# Fitting a minibinder to a Chryseobacterium DNA-binding protein

The surface this binder covers is formed by two helical stretches of a Chryseobacterium DNA-binding protein and the loop residues beside them. It mixes exposed hydrophobic side chains with polar and positively charged ones.

The target, possibly one domain of the full protein: MNLNYSKPINEDLVNYFKEYTTNLDVAKSCEIHGVGFHTLRRLRTGDIPVSNEKNENAIKELMRLAIINADSKILKAKKCKKDVQKILDLV

The starting binder, 86 residues long: SDEELRELYRESAVNYADSAFSVYDELLERRAASGGGGGDDEEMQALLKRFDKAINAFKAYIEENDLEEEFADILEEAMELWRGFQ

Modelled complex:
């Protein structure tokens, strides 16, 4: 999937990055893909367009990290349901 | 664990960096609002001092916690932005 190089990321993706990625995730993507930290911060918030393949790859890495973080939240929610149901069953 | 503690230190370090770049974002907004020609008012000078302090706080934190090598590129990026505003 190719992002539009002439435009910033859309607002839906900005909101997902806000909820599912951290500043540390930004730093990790910068290290992997050789993108400046300030640049990726502005790409993540939709302040500047995704201007080249390197920037695109760094954004894709943030998308992968967002998926991982979302999966972690799902696992925690499933654990909560299991543990709470067990407590209810003992009552 | 030692690895979980180191990750907390890394998290703190990037938050220092984020704070510094957030001040730089304010500098850019202030400059754009004044039409690019009024770079010496008291508010701009105060923001420049805040940027310098934020960079120094970031640098001090990574030095104290043995994170200098890991964050060297991010620190240099902030310092380059500082120098470009002088």
């Amino acid at each position: 999937m190719n992002l539009n190089y002439s435009k910033p990321i859309n607002e839906d993706l900005v909101n997902y990055f806000k909820e599912y990625t951290t500043n540390l995730d930004v730093a990790k993507s910068c290290e992997i893909h050789g993108v400046g930290f300030h640049t990726l911060r502005r790409l993540r918030t939709g302040d500047i367009p995704v201007s080249n393949e390197k920037n695109e790859n760094a954004i894709k890495e943030l998308m992968r990290l967002a998926i991982i973080n979302a999966d972690s939240k799902i696992l925690k929610a499933k654990k909560c349901k299991k543990d709470v149901q067990k407590i209810l069953d003992l009552v | 664990s030692d690895e979980e503690l180191r990750e907390l230190y890394r998290e703190s370090a990037v938050n220092y960096a984020d704070s510094a770049f957030s001040v730089y974002d304010e500098l850019l907004e202030r400059r754009a609002a004044s039409g690019g020609g009024g770079g010496d008012d008291e508010e701009m000078q105060a923001l420049l001092k805040r940027f310098d302090k934020a960079i120094n706080a970031f640098k001090a934190y990574i030095e104290e916690n043995d994170l200098e090598e890991e964050f060297a590129d991010i620190l240099e990026e902030a310092m380059e932005l500082w120098r470009g505003f002088q």

At the start, binder helix 1 runs from target L24 and K28 across to H38 and R41, while helix 3 meets target G36, F37 and H38. Each step edits the working design, meaning the best so far, and is compared with it. The structures and binding effects are all model predictions, so experiments could show otherwise.

## Step 1: E70F/L81F

With E70F/L81F present, the binder's hold on the target is predicted to tighten. E70 has no lasting contact, whereas F70 lies against target L24, A27 and K28. F81 keeps the leucine's contact with target H38, and binder I74 now reaches target A27. Covering that largely nonpolar patch with a ring plausibly helps, though neither edit is tried alone. This becomes the working design.

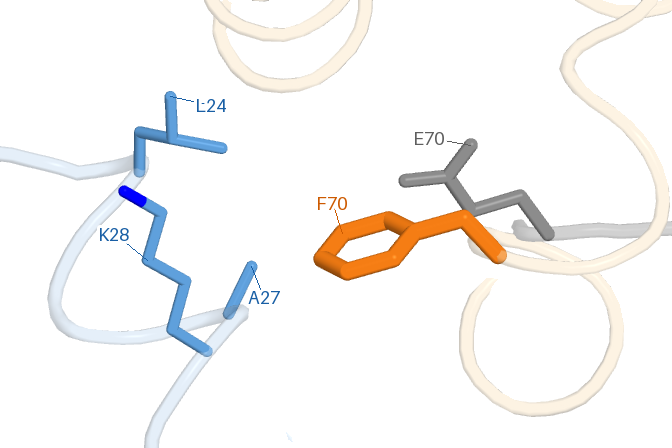
E70F beside target L24, A27 and K28, with the old side chain gray, the new one orange and target residues blue. Throughout, dashed lines are the polar contacts of just the one model drawn; the text counts only contacts that most of the models share.

## Step 2: E11Q/D18E/E42P

After E11Q/D18E/E42P, the binder is predicted to bind more tightly. Q11 settles against target L24, which E11 only grazes. E18 keeps the aspartate's contact with target N23 and salt bridge to R41, while position 42 stays off the interface. Binder N15, S22 and D25 lose their hydrogen bonds to target N23, R41 and H38, respectively. A neutral neighbor may suit the leucine better, but the credit cannot be divided. All three edits carry forward.

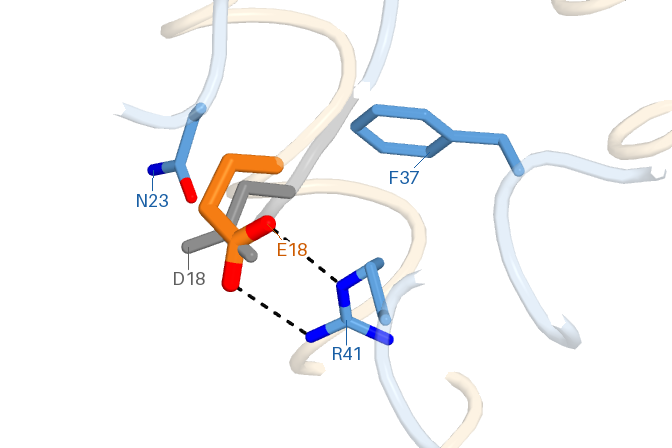
D18E with target N23, F37 and R41.

## Step 3: L8A

Binding-wise, the L8A variant is predicted to be badly impaired, and the model cannot place it reliably. Binder L8 has no steady contact with the target, so the interface offers no explanation. The leucine may support the binder's own fold. It stays.

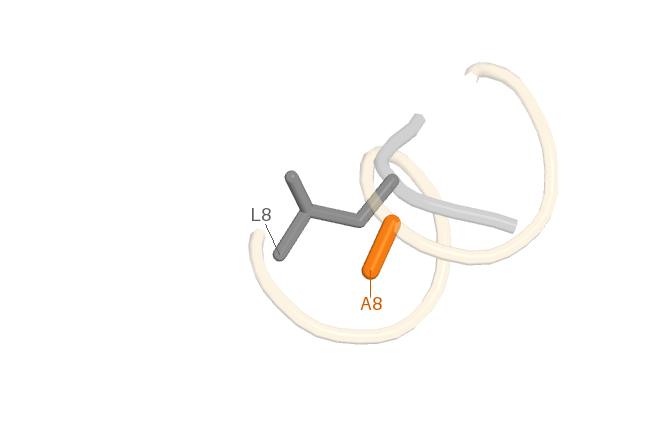
L8A laid onto the earlier design's pose, with no target residue close enough to draw.

## Step 4: S22P/F81L

Provided S22P/F81L is present, the modelled hold loosens sharply. P22 sits closer against target R41 than the serine does, and binder D25 regains its hydrogen bond to target H38, but L81 loses the ring's contact with that histidine. Proline also tends to distort a helix, so either edit could be responsible. Neither is kept.

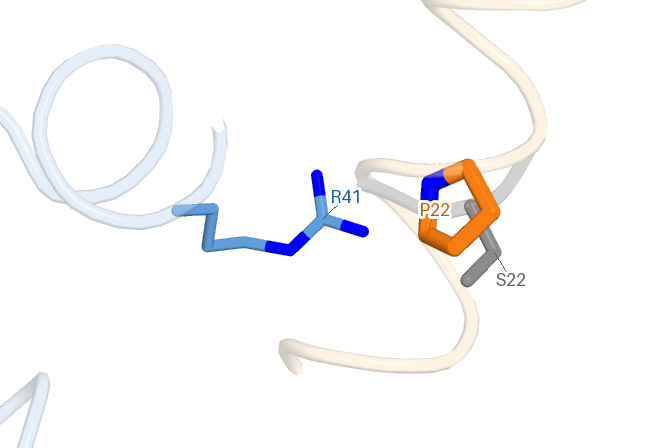
S22P next to target R41.

## Step 5: E18D/F70Q

After E18D/F70Q, the binder is expected to bind far more loosely. D18 retains target N23 and R41 as partners, and the hydrogen bonds lost in step 2 return. Q70, however, gives up the ring's contacts with target A27, K28 and E31. That uncovered patch is the likelier cause, and the restored hydrogen bonds do not rescue the pair. The working design stands.

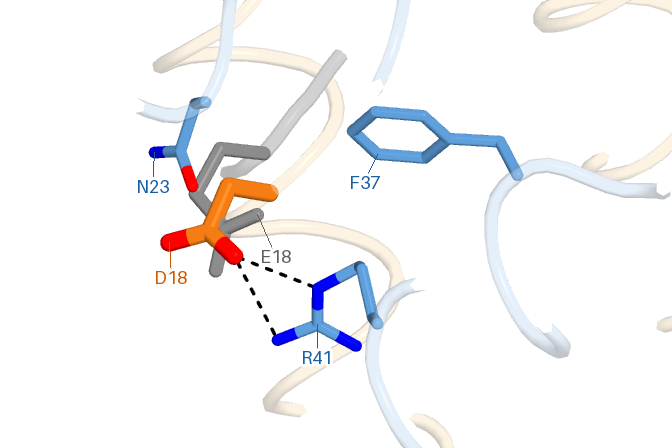
E18D with target N23, F37 and R41.

## Step 6: E77T

The E77T variant is severely impaired in predicted binding, with no dependable placement. Binder E77 rests against target G36 and F37 and hydrogen-bonds to the backbone of F37 and H38. A carboxylate suits the exposed backbone NH groups near the start of a helix, and threonine is probably too short to take over. E77 stays.

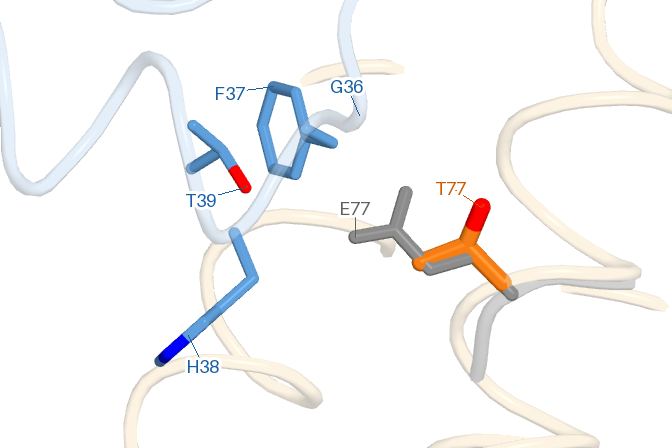
E77T laid onto the earlier design's pose, near target G36, F37, H38 and T39.

## Step 7: V14N/D25S/F71M

With V14N/D25S/F71M, the predicted hold weakens greatly and the docking becomes uncertain. In the working design, V14 nestles among target N23, L24 and F37, D25 forms salt bridges with target R41 and R42, and F71 brushes target A27. Adding polarity at a greasy spot and removing a paired charge could both hurt, but the effects are inseparable here. All three are dropped.

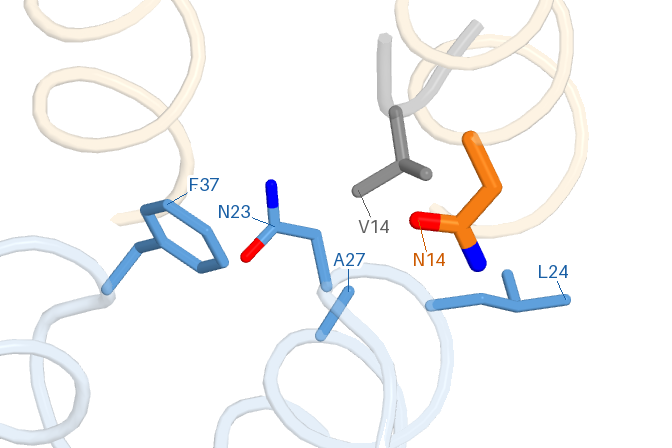
V14N among target N23, L24, A27 and F37.

## Step 8: A17Y/E18R/Y24H

After A17Y/E18R/Y24H, predicted binding is much looser, and no convincing complex emerges. Tyrosine may crowd target F37, which A17 just reaches. R18 puts a positive charge where E18 pairs with target R41, and H24 shrinks the ring that meets target H38. Any of these could contribute, and none carries forward.

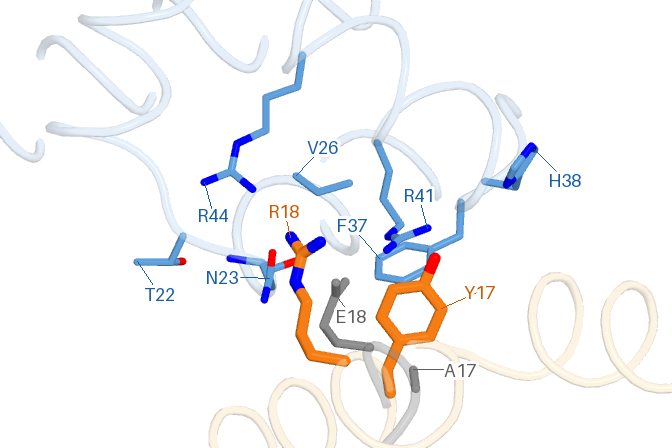
E18R and A17Y laid onto the earlier design's pose, near target N23, F37, H38 and R41.

## Step 9: E7P/F71M

Binding-wise, E7P/F71M is predicted to be heavily impaired. P7 loses the glutamate's contact with target L24 and salt bridge to K28, and M71 no longer reaches target A27. Binder R10 leaves target L24, F70 leaves A27, and E18 shifts from N23 toward R41. New hydrogen bonds from binder Q11 and N15 to target N23 apparently cannot compensate. Both edits are discarded.

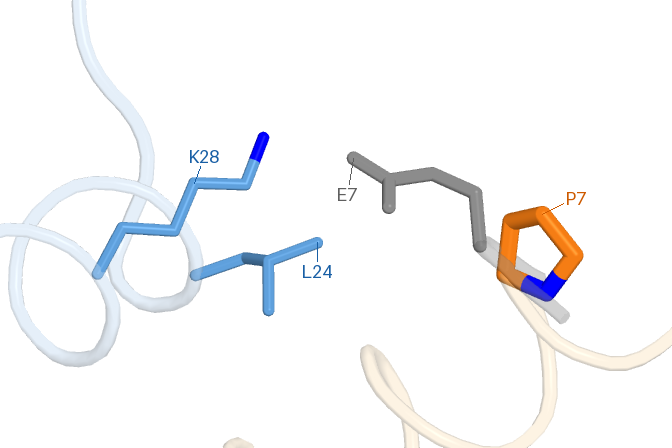
E7P beside target L24 and K28.

## Step 10: A17G

Provided A17G is present, the computed hold loosens drastically, leaving no trustworthy placement. Binder A17 makes only light contact with target F37, which hardly explains so large an effect. Glycine may destabilize helix 1 as well as leaving a gap beside the ring. The alanine remains.

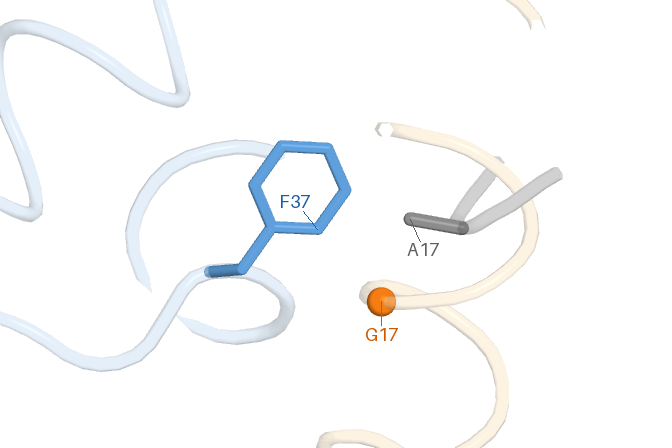
A17G next to target F37.

## Step 11: Q11F/E77D

After Q11F/E77D, the binder is predicted to bind far more weakly, and its position is unresolved. F11 brings a bulky ring to where Q11 meets target L24. D77 keeps the charge but is a carbon shorter, perhaps too short for the backbone of target F37 and H38. That fits step 6, although Q11F may share the blame. Neither is retained.

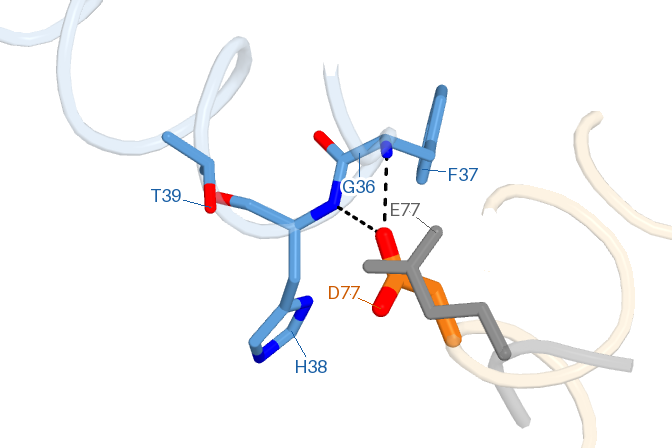
E77D near target G36, F37, H38 and T39.

## Step 12: D25R

The D25R variant's predicted binding is greatly impaired, with no credible docking. The edit replaces the acid that pairs with target R41 and R42 with another arginine. Lost salt bridges and charge repulsion are the natural reading. D25 stays.

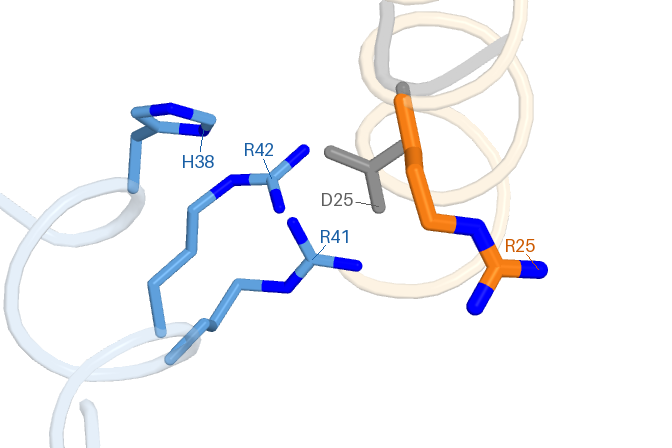
D25R laid onto the earlier design's pose, facing target H38, R41 and R42.

## Step 13: R10M/F21M

With R10M/F21M, the hold is expected to slacken considerably. M10 adds target A27 to the arginine's L24 contact, but M21 only skims target H38 and R41, where F21 fits against both and F37.

The binder shifts. Its R6, E18 and F70 find new polar contacts with target E31, N23 and F37, respectively, but the E18 salt bridge breaks, V14 leaves target L24 and Y24 leaves target H38. This suggests, without isolating it, that F21 helps seat the helix. The edits are dropped.

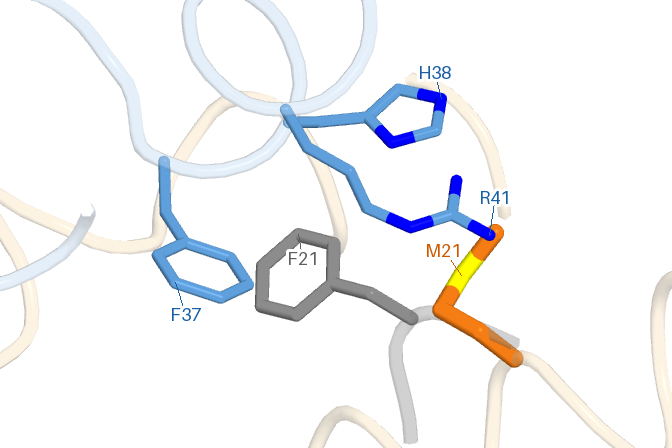
F21M with target F37, H38 and R41.

## Step 14: E18M/F70L/F81Y

After E18M/F70L/F81Y, the binder is expected to bind about as before. M18 trades the salt bridge for close contact with target N23, F37 and R41, while binder F21 loses R41. L70 retains target K28 and E31 but not A27, and Y81 still meets target H38. Nonpolar contact may substitute for the charge pair, or gains and losses may cancel. The working design is unchanged.

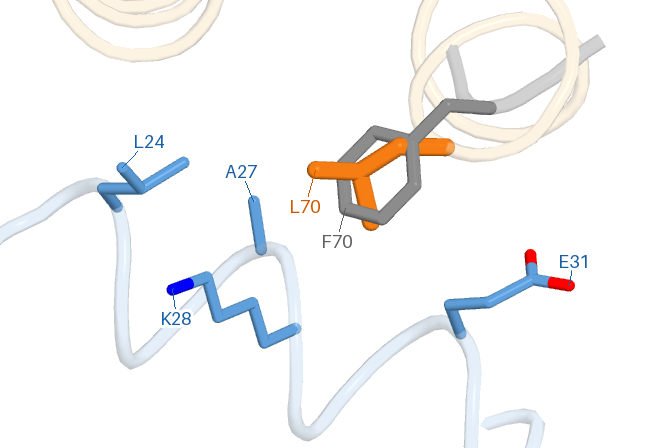
F70L beside target L24, A27, K28 and E31.

## Step 15: F71M

Binding-wise, the F71M variant is predicted to be impaired. Its faint contact with target A27 disappears, and much of step 9's rearrangement recurs: binder R10, E18 and F70 lose target L24, N23 and A27, respectively, while Q11 and N15 hydrogen-bond to N23. Binder V14 also gains target A27. F71 may therefore brace its neighbors, and it stays. The larger drop in step 9 suggests that E7P adds its own cost.

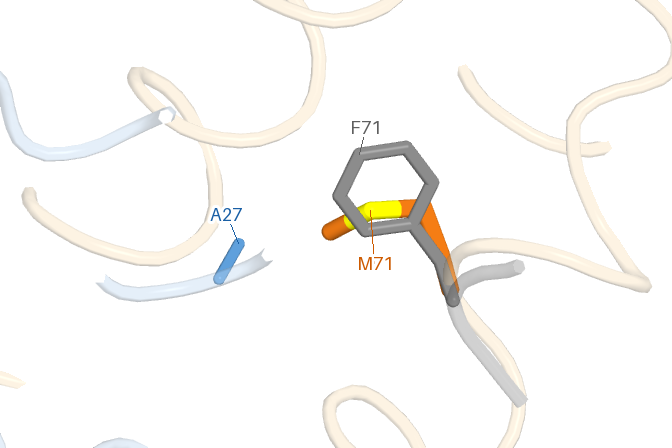
F71M near target A27.

## Step 16: E7W

Provided E7W is present, the predicted hold loosens greatly and the placement is unreliable. Tryptophan cannot replace E7's salt bridge to target K28, and may be too bulky beside target L24. As with proline, losing the acid is a plausible factor. E7 remains.

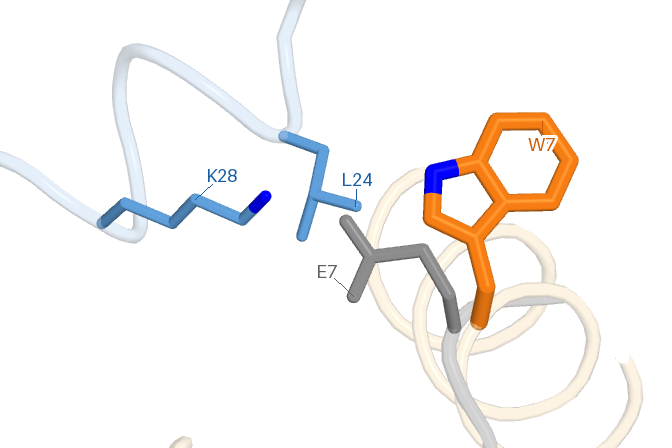
E7W laid onto the earlier design's pose, beside target L24 and K28.

## Step 17: V14A

After V14A, the binder is predicted to bind more tightly. A14 gives up target F37 but keeps N23 and L24. Binder Q11 now touches and hydrogen-bonds to target T22, and N15 recovers its hydrogen bond to target N23. The small, helix-friendly alanine may let helix 1 seat more snugly, which the larger, polar asparagine of step 7 presumably would not. This becomes the working design.

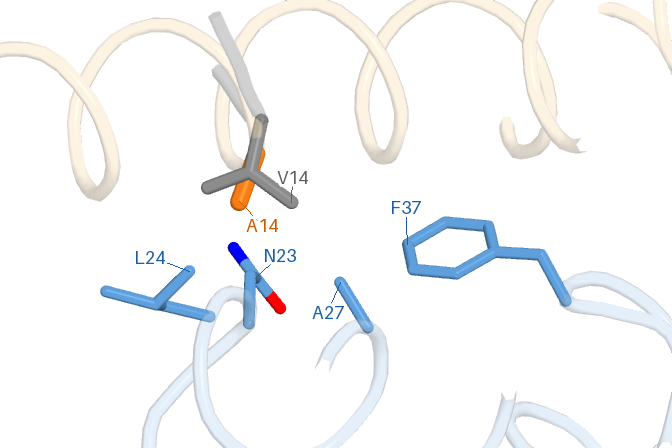
V14A among target N23, L24, A27 and F37.

## Step 18: R31Q/D52E

In predicted binding, the R31Q/D52E variant is essentially unchanged. Binder positions 31, in helix 1, and 52, in helix 2, make no lasting target contact before or after, consistent with that result. The edits are not kept.

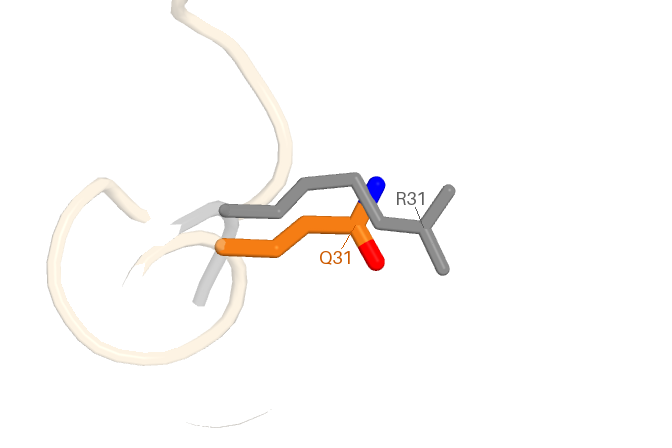
R31Q, with no target residue near enough to draw.

## Step 19: Q11T/E18W/E77W

With Q11T/E18W/E77W, the modelled hold weakens sharply and no reliable complex forms. The edits replace Q11 at target T22 and L24, E18 with its salt bridge to target R41, and E77 with its bonds to the target backbone. Lost polar partners and tryptophan's bulk could both matter, so no single edit can be blamed. All are dropped.

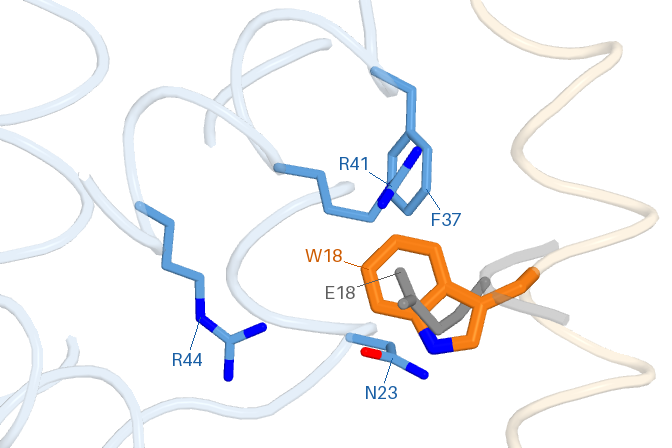
E18W near target N23, F37, R41 and R44.

## The final design and what the target wants

The best design comes from step 17 and carries E11Q/V14A/D18E/E42P/E70F/L81F. It is predicted to bind far better than the start, with a confidently modelled interface.

Its sequence: SDEELRELYRQSAANYAESAFSVYDELLERRAASGGGGGDDPEMQALLKRFDKAINAFKAYIEENDLEEFFADILEEAMEFWRGFQ

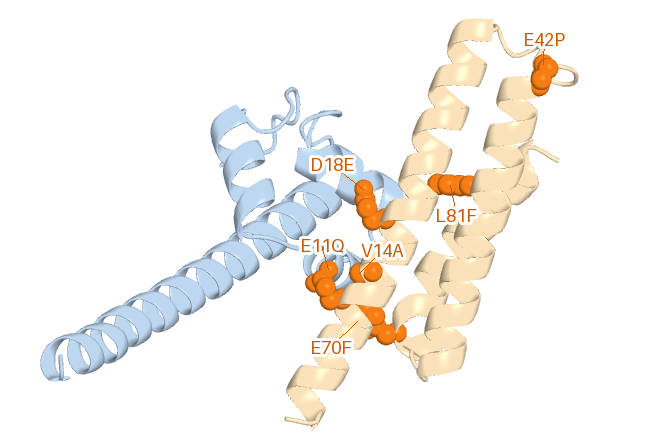
The final complex, with the target pale blue, the binder pale orange and side chains that differ from the start as orange spheres.

The predictions favor acids at specific binder positions: E7 facing target K28, D25 facing target R41, and E77 reaching the backbone of target F37 and H38. Position 18 looks more flexible, since methionine can replace glutamate in one combination.

Between these, they favor nonpolar cover: F21 against target F37, H38 and R41, aromatic residues at binder 24 and 81 by target H38, I74 against target F37, and a large hydrophobe at binder 70 over target A27 and K28. Much of that evidence comes from combined edits. Alanine suits binder 14 and 17, with Q11 and N15 supplying hydrogen bonds to target T22 and N23.

The predictions argue against positive charge opposite the target's arginines, shortening E77, tryptophan at binder 7, and glycine or proline along the binding stretch of helix 1. They also favor leaving binder L8 and F71 alone, even though both have little or no contact with the target.